# Recognition of a bacterial beta-N-acetylhexosaminidase by a minibinder

The target, a bacterial beta-N-acetylhexosaminidase: MAGQMLLVGFKGQEPEDCAAVLEDIRLRHLGGVILFTRDAREPAAPRNIRDAAQLGRLTSALRAAADIPLLVGVDQEGGKVARLGPANGFPAFPSAEDLGRGTPEATRKSARRLGRMLHAAGINLDFAPVLDVNVYPDSPAIGRLGRAFSADPERVAAHGAAFAQGLNAAGVAAAFKHFPGHGSARADSHQGVTDISETWGEAELAPYEVALRGAGAHMVMVGHVFHRGLDPVFPATLSPAVIEGLLRRRLGYDGVVITDDLQMRAIADHYSFEEVVLRAVEAGADILLFGNNLDYDPGIVSRAQAVLVGAVREGRLPRARLETSWRRIMGLKAEMARAEEAEEKAEAVHP

The starting minibinder, 85 residues long: FRFSSSSSRFSKINFQDHELYAYFDDESGRLYVIFYNPRTDRARFLRFRIRGGPAARARAEALLEEMRLRNLSEEEAEELLRRAA

Computed backbone of the complex, before any changes:
């Protein structure tokens, strides 16, 4: 059960370079992987993506190793945030900001084309759409990069729902991010934790209120933001008040919750690895994301699994808590299998 | 046996040395089954198309009840579901 709650980055472009992650899939039942084009610490060093033929061999081998369908995820927002692009022989796609100037229907069509590209490459999860509202256009993380559809929460809601529908129509699961809203974040290079206590407003929840009512294969990614009014102690990723209180109880969301990359300095500089794993699960996260791109550890799955198993054995964490997340993840994987079958039938009729 | 109406979708069945999780998707007419062994942490994720049109959900429930009442092995249960597909 614990392995399904983990989604990690790895090194390698060919199956023969991926012995560690293949072992994690086969023996530890790793729930998912995240793909990168470049190493974050060594930008000249490649990670997982060179070209379409190579990527297809890699993803086919990873998925074939899994007894439970593997999540194969990528940050493919479009615009400046894309792992598959022209440098690797893939088409470019418009940014969320560009899409937000048009109609939601045009966004749905663009996202379907994007999803077809991902599906053909063996990718079944896109960490998109961004539902952050462009509250602060100069935000270094969001607005300045064109990652938000609009400054209008209702337009973000409409375009975000359409984007997810487009991905799902192509057999790709969506991830709405970064709950409860990252669009008001300022540049603060001193702390790593993004404090939104004075800048975030409840209007930033409106995209989630709309998007989460939609059918389809999706999850919610919780951001590494701190809001004193929501939780005076923990950032959202580690906060039961944000995840269990705000997202699940108030917004009625009973689906999969994934963390943002737990190796980001916003978290890693303030908490030990063991604290991060346990607190994220206790807060209500179902999937723990480790990019493994900032600080590579080939043993990260074994370490995280040992923390969870140890906590259950010691009575700190009830086994039922792991089972709850496992059942949510299996439900998502069943929905994704249905969506993938529908896309494969559609491609056979209309190549 | 009856499929849960809960939002978690999968219903749990304990019998002998393993746990079974089942979900029927009315839209696709498919039964999803997970055989989980808590001793080895191994799982098999399977899907079957259950014949019966409007009655397929009820037929799937009856098959799962038979598996539980007869305490079938994983192999026997898989064979039962395969024959019903």

The binder lays four strands across a largely helical site. The target's Met1, Ile68, Trp326, Met330 and Ala334 provide a nonpolar surface, bordered by its charged Arg319, Glu323, Arg327, Glu335, Arg338 and Glu341.

All structures and outcomes here are predicted rather than measured, and real binding may differ. Each design is made from the running best and compared with it.

## 1. Positions 10, 27 and 36

The binder changes are Phe10 to Tyr, Glu27 to Gly and Tyr36 to Arg. Phe10 rests on target Met330, Gly331 and Ala334, Glu27 pairs with target Arg338, and Tyr36 covers target Met1 and Trp326.

Predicted affinity falls sharply, and no reliable binding mode emerges. Added polarity on nonpolar surface may contribute, as may the lost salt bridge. The start remains the running best.

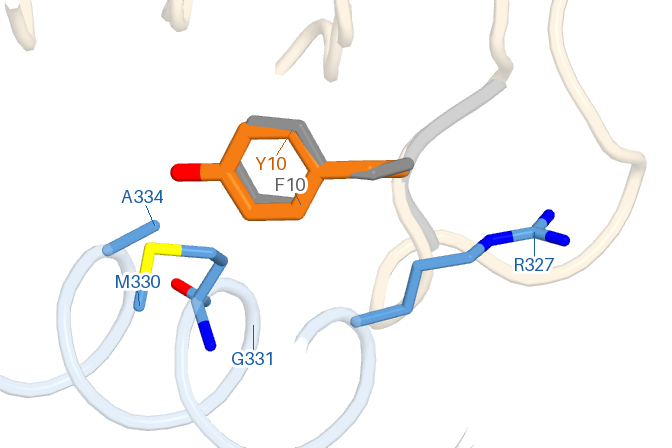
Phe10 to Tyr, overlaid on the earlier pose near target Arg327, Met330 and Ala334, with the old side chain gray, the new orange and target residues blue. Throughout, dashed lines are the polar contacts of just the one model drawn; the discussion ignores those that don't recur across predictions.

## 2. Positions 9, 19 and 45

This design combines Arg9 to Met, Glu19 to Gln and Phe45 to Tyr. Arg9 and Glu19 form salt bridges with target Glu335 and Arg319, while Phe45 lies against a target patch including Ile68, Pro69 and Met330.

It is expected to be a much weaker binder and is dropped. Its placement is uncertain; losing both charge pairs or burying a hydroxyl could be responsible.

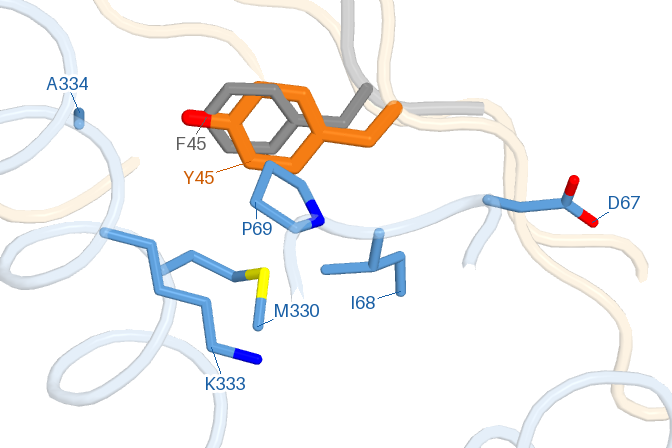
Phe45 to Tyr beside target Ile68, Pro69 and Met330.

## 3. Position 85

Ala85 to Ser alters the binder's terminal residue, which has no steady target contact.

Predicted affinity is essentially unchanged, and the running best stands. Serine also stays free of the target, although binder Arg47 loses its hydrogen bond to the backbone of target Ala337.

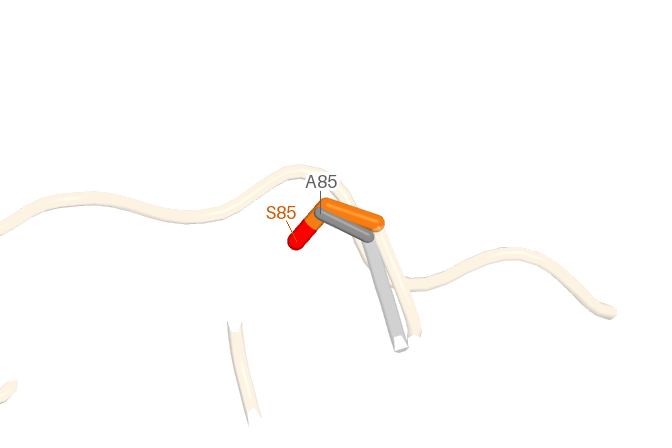
Ala85 to Ser, with no target residue nearby.

## 4. Positions 5, 7 and 34

Ser5 to Gly and Ser7 to Val alter unengaged loop residues. Ile34 to Val shortens a third-strand side chain touching target Trp326 and Met330.

Predicted affinity rises, and all three changes are kept. Val34 retains both partners, while Val7 reaches target Asp254. That added packing may help, but its effect is not isolated.

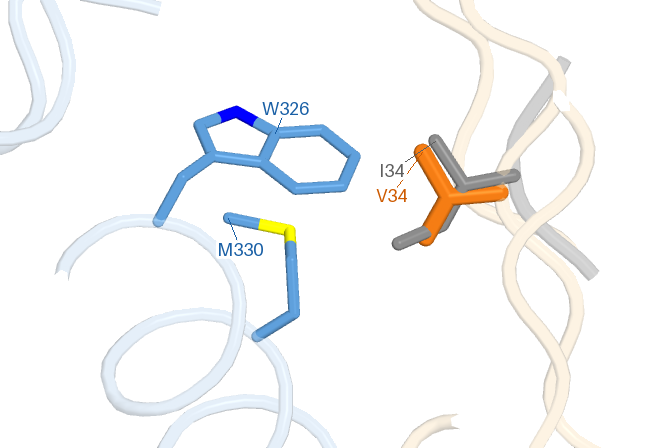
Ile34 to Val against target Trp326 and Met330.

## 5. Position 23

Tyr23 to Phe removes the hydroxyl from a second-strand residue that grazes target Ala334.

The change is expected to reduce affinity greatly and is discarded. No dependable complex is modelled. The hydroxyl appears important, though that light contact does not explain why.

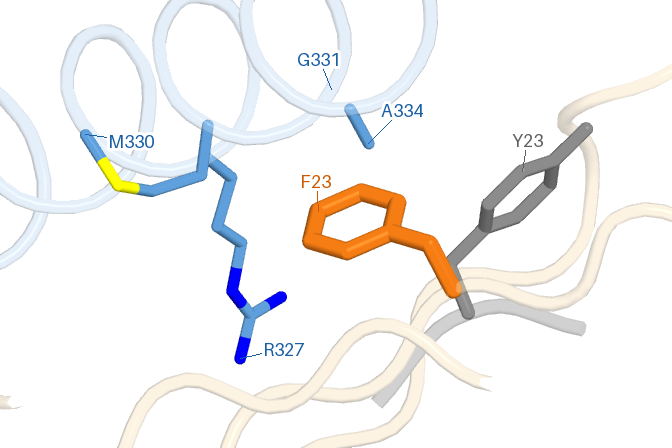
Tyr23 to Phe near target Arg327, Met330 and Ala334.

## 6. Position 9

Arg9 to Ser replaces the first-strand residue that pairs with target Glu335.

Predicted affinity is lower, so arginine stays. Serine makes no lasting contact, and binder Arg47 again loses its bond to target Ala337. Serine is probably too short to offer anything in place of the salt bridge.

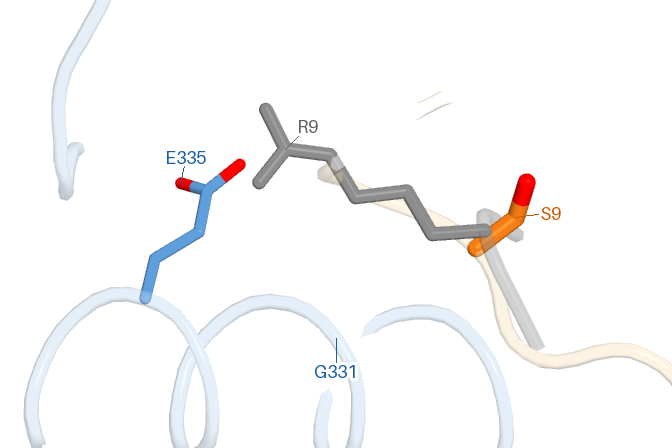
Arg9 to Ser near target Gly331 and Glu335.

## 7. Positions 9, 19 and 47

The changes are Arg9 to Asn, Glu19 to Gln and Arg47 to Phe. The old residues pair with target Glu335, Arg319 and Glu341, respectively, and Arg47 also bonds to target Ala337.

Predicted affinity falls steeply, with no trustworthy pose, and nothing is kept. Removing three salt bridges together is a plausible cause.

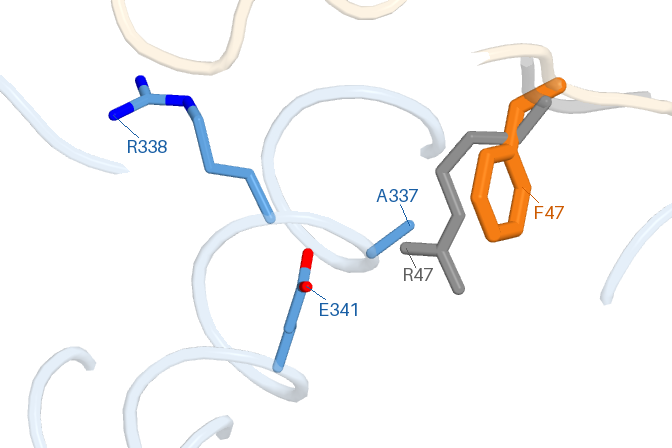
Arg47 to Phe beside target Ala337, Arg338 and Glu341.

## 8. Positions 21, 25 and 36

Tyr21 to Glu accompanies Asp25 to Ser and Tyr36 to Leu. Both tyrosines touch target Met1 and Trp326, Tyr21 also hydrogen-bonds to target Glu323, and Asp25 pairs with target Arg338.

This design is expected to be a far weaker binder and is set aside. Its pose is unresolved, but losing two rings and putting an acid near target Glu323 could both be costly.

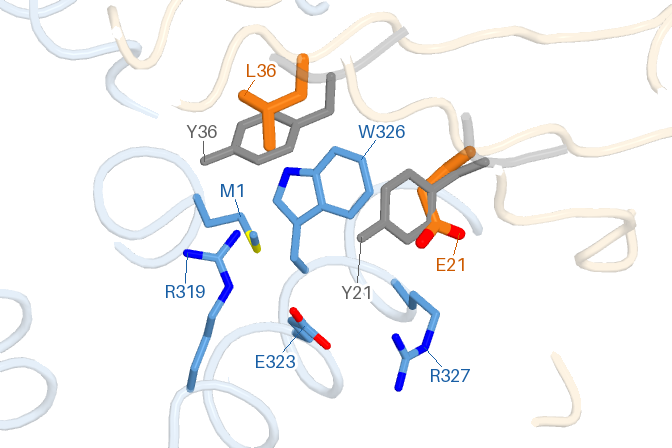
Tyr21 to Glu and Tyr36 to Leu around target Met1, Glu323 and Trp326.

## 9. Position 9

Arg9 to Phe exchanges the charged partner of target Glu335 for an aromatic ring.

The change is expected to enhance affinity and is adopted. Phe9 lies against target Arg327, and the binder shifts: Val7 meets target Ala334 and Arg338, and Tyr23 hydrogen-bonds to the backbone of target Arg327. Binder Phe10 and Phe45 leave target Met330. The salt bridge seems dispensable when new packing compensates, which serine did not provide.

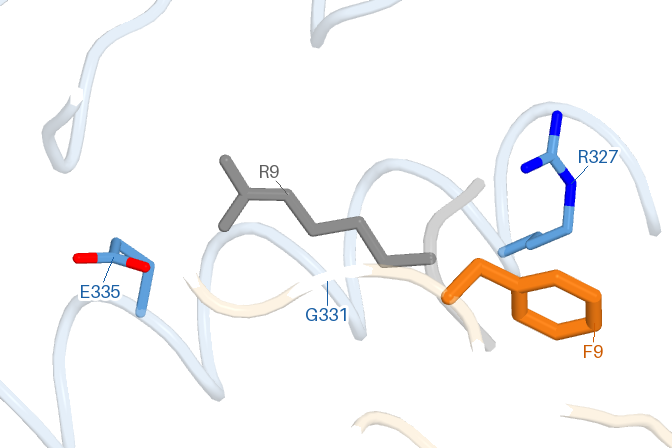
Arg9 to Phe near target Arg327, Gly331 and Glu335.

## 10. Position 3

Phe3 to Tyr adds a hydroxyl to a loop residue touching target Asn168.

Predicted affinity stays about level, and Phe3 is retained. Tyrosine contacts target Asn168 and Ala169 but forms no hydrogen bond, so its hydroxyl apparently adds little here.

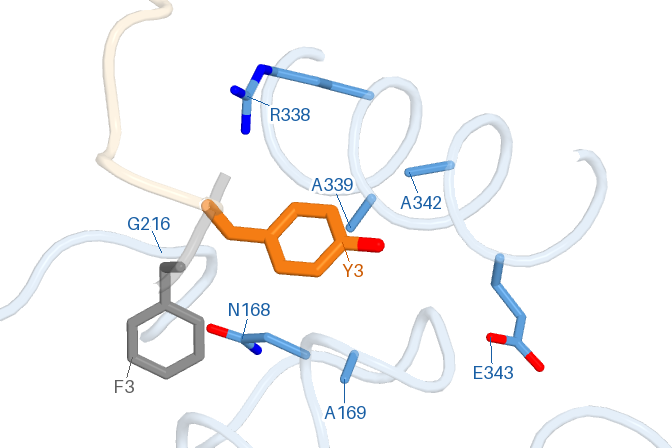
Phe3 to Tyr beside target Asn168 and Ala169.

## 11. Positions 16 and 21

This design joins Gln16 to Asn with Tyr21 to Trp. Gln16 is an unengaged loop residue; Tyr21, on the second strand, touches target Met1, Glu323 and Trp326.

Predicted affinity is higher, and both changes carry forward. Trp21 keeps those neighbours and adds target Arg327, while Asn16 remains free. The broader ring is the likelier contributor, though it is not tested alone.

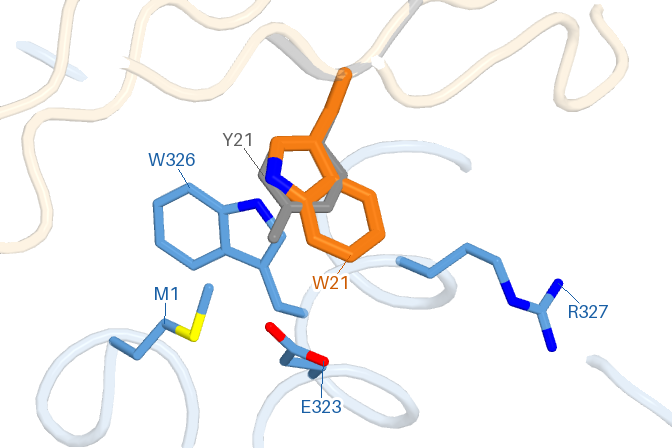
Tyr21 to Trp against target Met1, Glu323, Trp326 and Arg327.

## 12. Positions 5, 6 and 47

The changes are Gly5 to Ile, Ser6 to Thr and Arg47 to Tyr. Gly5 bonds through its backbone to target Arg338, Ser6 brushes target Ala215, Glu335 and Arg338, and Arg47 pairs with target Glu341.

Predicted affinity is much lower, with no credible pose, and the running best stands. Branched side chains may hinder the loop, or the missing salt bridge may matter.

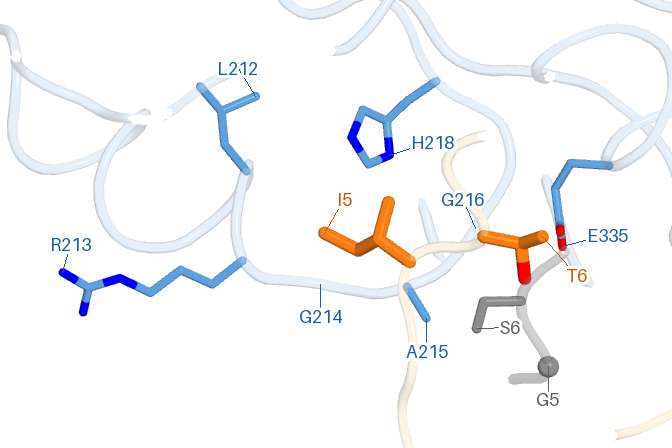
Gly5 to Ile and Ser6 to Thr, overlaid on the earlier pose near target Ala215, Gly216 and Glu335.

## 13. Positions 7, 36 and 42

Val7 to Pro comes with Tyr36 to Leu and Arg42 to Lys. Val7 makes a backbone hydrogen bond to target Glu335, Tyr36 covers target Met1 and Trp326, and Arg42 skims target His29 and Asp67.

The combination is expected to reduce affinity severely and is dropped. No firm placement results. Proline lacks an amide hydrogen to donate and leucine lacks a ring; either could contribute.

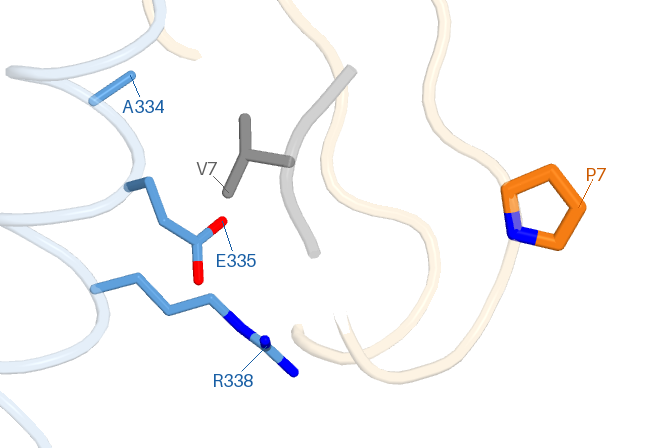
Val7 to Pro, overlaid on the earlier pose near target Ala334, Glu335 and Arg338.

## 14. Position 36

Tyr36 to Ser shrinks the third-strand residue lying on target Met1 and Trp326.

Predicted affinity falls sharply and the binding mode becomes uncertain, so tyrosine stays. Its ring probably supplies needed coverage of this patch, consistent with the designs carrying arginine or leucine here.

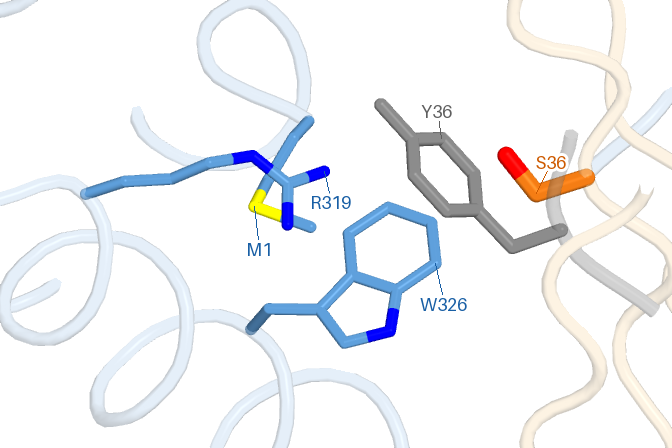
Tyr36 to Ser near target Met1, Arg319 and Trp326.

## 15. Positions 28, 74 and 85

Ser28 to Thr, Glu74 to Ala and Ala85 to Ser alter a loop, the second helix and the terminus, all without steady target contact.

The design is expected to be a stronger binder and becomes the running best. The new residues also make no steady contact, while binder Ser6 replaces Gly5 in bonding to target Arg338. The contacts do not readily explain the gain.

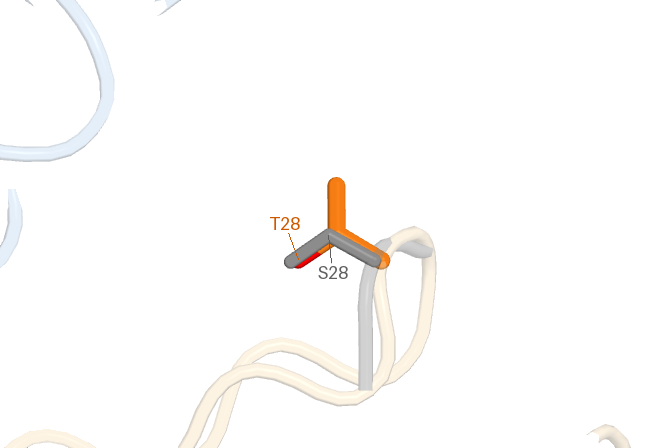
Ser28 to Thr, with no target residue nearby.

## 16. Position 32

Tyr32 to Ser replaces a third-strand ring that spans target Ala334, Ala337 and Arg338 and hydrogen-bonds to target Glu341.

Predicted affinity falls, and tyrosine is retained. Serine only grazes target Ala334, presumably lacking the reach for either the packing or the hydrogen bond.

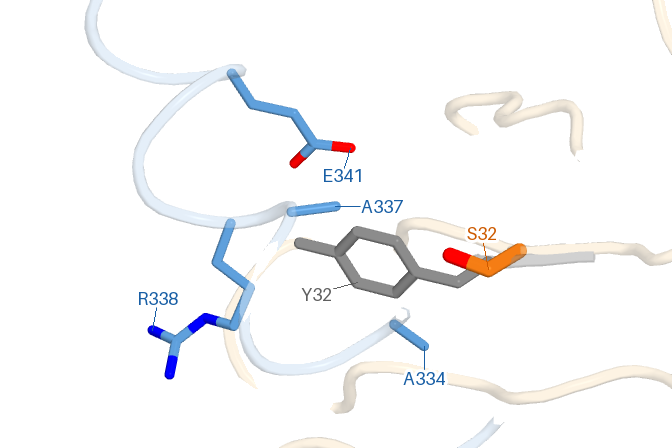
Tyr32 to Ser facing target Ala334, Ala337, Arg338 and Glu341.

## 17. Position 3

Phe3 to Tyr returns, in a running best where Phe3 has no steady target contact.

Predicted affinity rises, and the change is kept. Tyr3 nestles among target Asn168, Ala169, Ala339 and Ala342, hydrogen-bonding to target Glu335, Arg338 and the Ala339 backbone. Binder Phe1 now engages target Arg108 and Arg112, and binder Arg2 pairs with target Glu105. The hydroxyl may anchor the whole terminus. Its neutral result in design 10 suggests that the benefit depends on the rest of the binder.

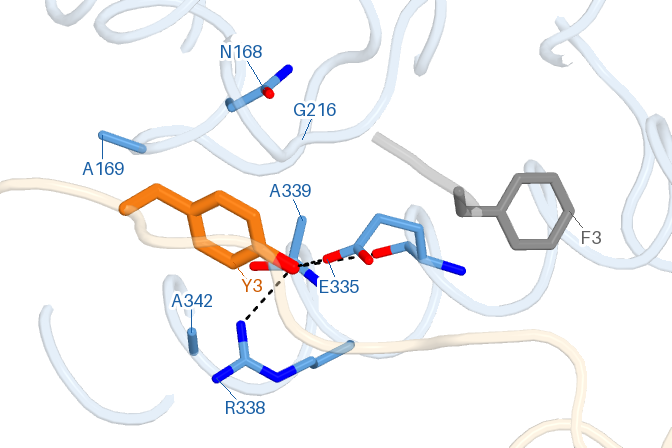
Phe3 to Tyr, with the old binder overlaid on the new pose, near target Asn168, Glu335, Arg338 and Ala339.

## What the target favors

Design 17 is the overall best, with a predicted affinity far higher than the start. It carries Tyr3, Gly5, Val7, Phe9, Asn16, Trp21, Thr28, Val34, Ala74 and Ser85.

Its sequence: FRYSGSVSFFSKINFNDHELWAYFDDETGRLYVVFYNPRTDRARFLRFRIRGGPAARARAEALLEEMRLRNLSAEEAEELLRRAS

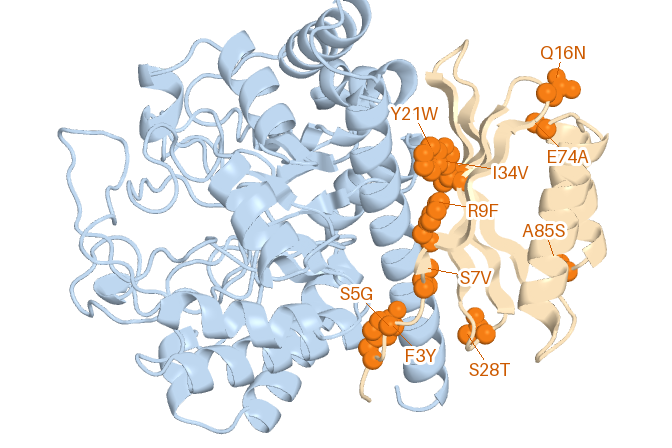
The final complex, with the target pale blue, the binder pale orange and side chains that differ from the start as orange spheres.

The predictions favor an aromatic binder face: Trp21 and Tyr36 around target Trp326, Phe9 on target Arg327, and Tyr23 and Tyr32 combining packing with hydrogen bonds. Binder Val34 and Phe45 complete the nonpolar surface. At the rim, binder Glu19, Asp25, Glu27 and Arg47 meet opposite charges, though none is tested alone. In the amino-terminal loop, the favored combination is Tyr3, Gly5, Ser6 and Val7.

The predictions disfavor serine at binder positions 9, 32 and 36, and removal of the Tyr23 hydroxyl. Less certainly, because the changes come in groups, they argue against removing several salt bridges, introducing charge at positions 21 or 36, and placing isoleucine at 5 or proline at 7.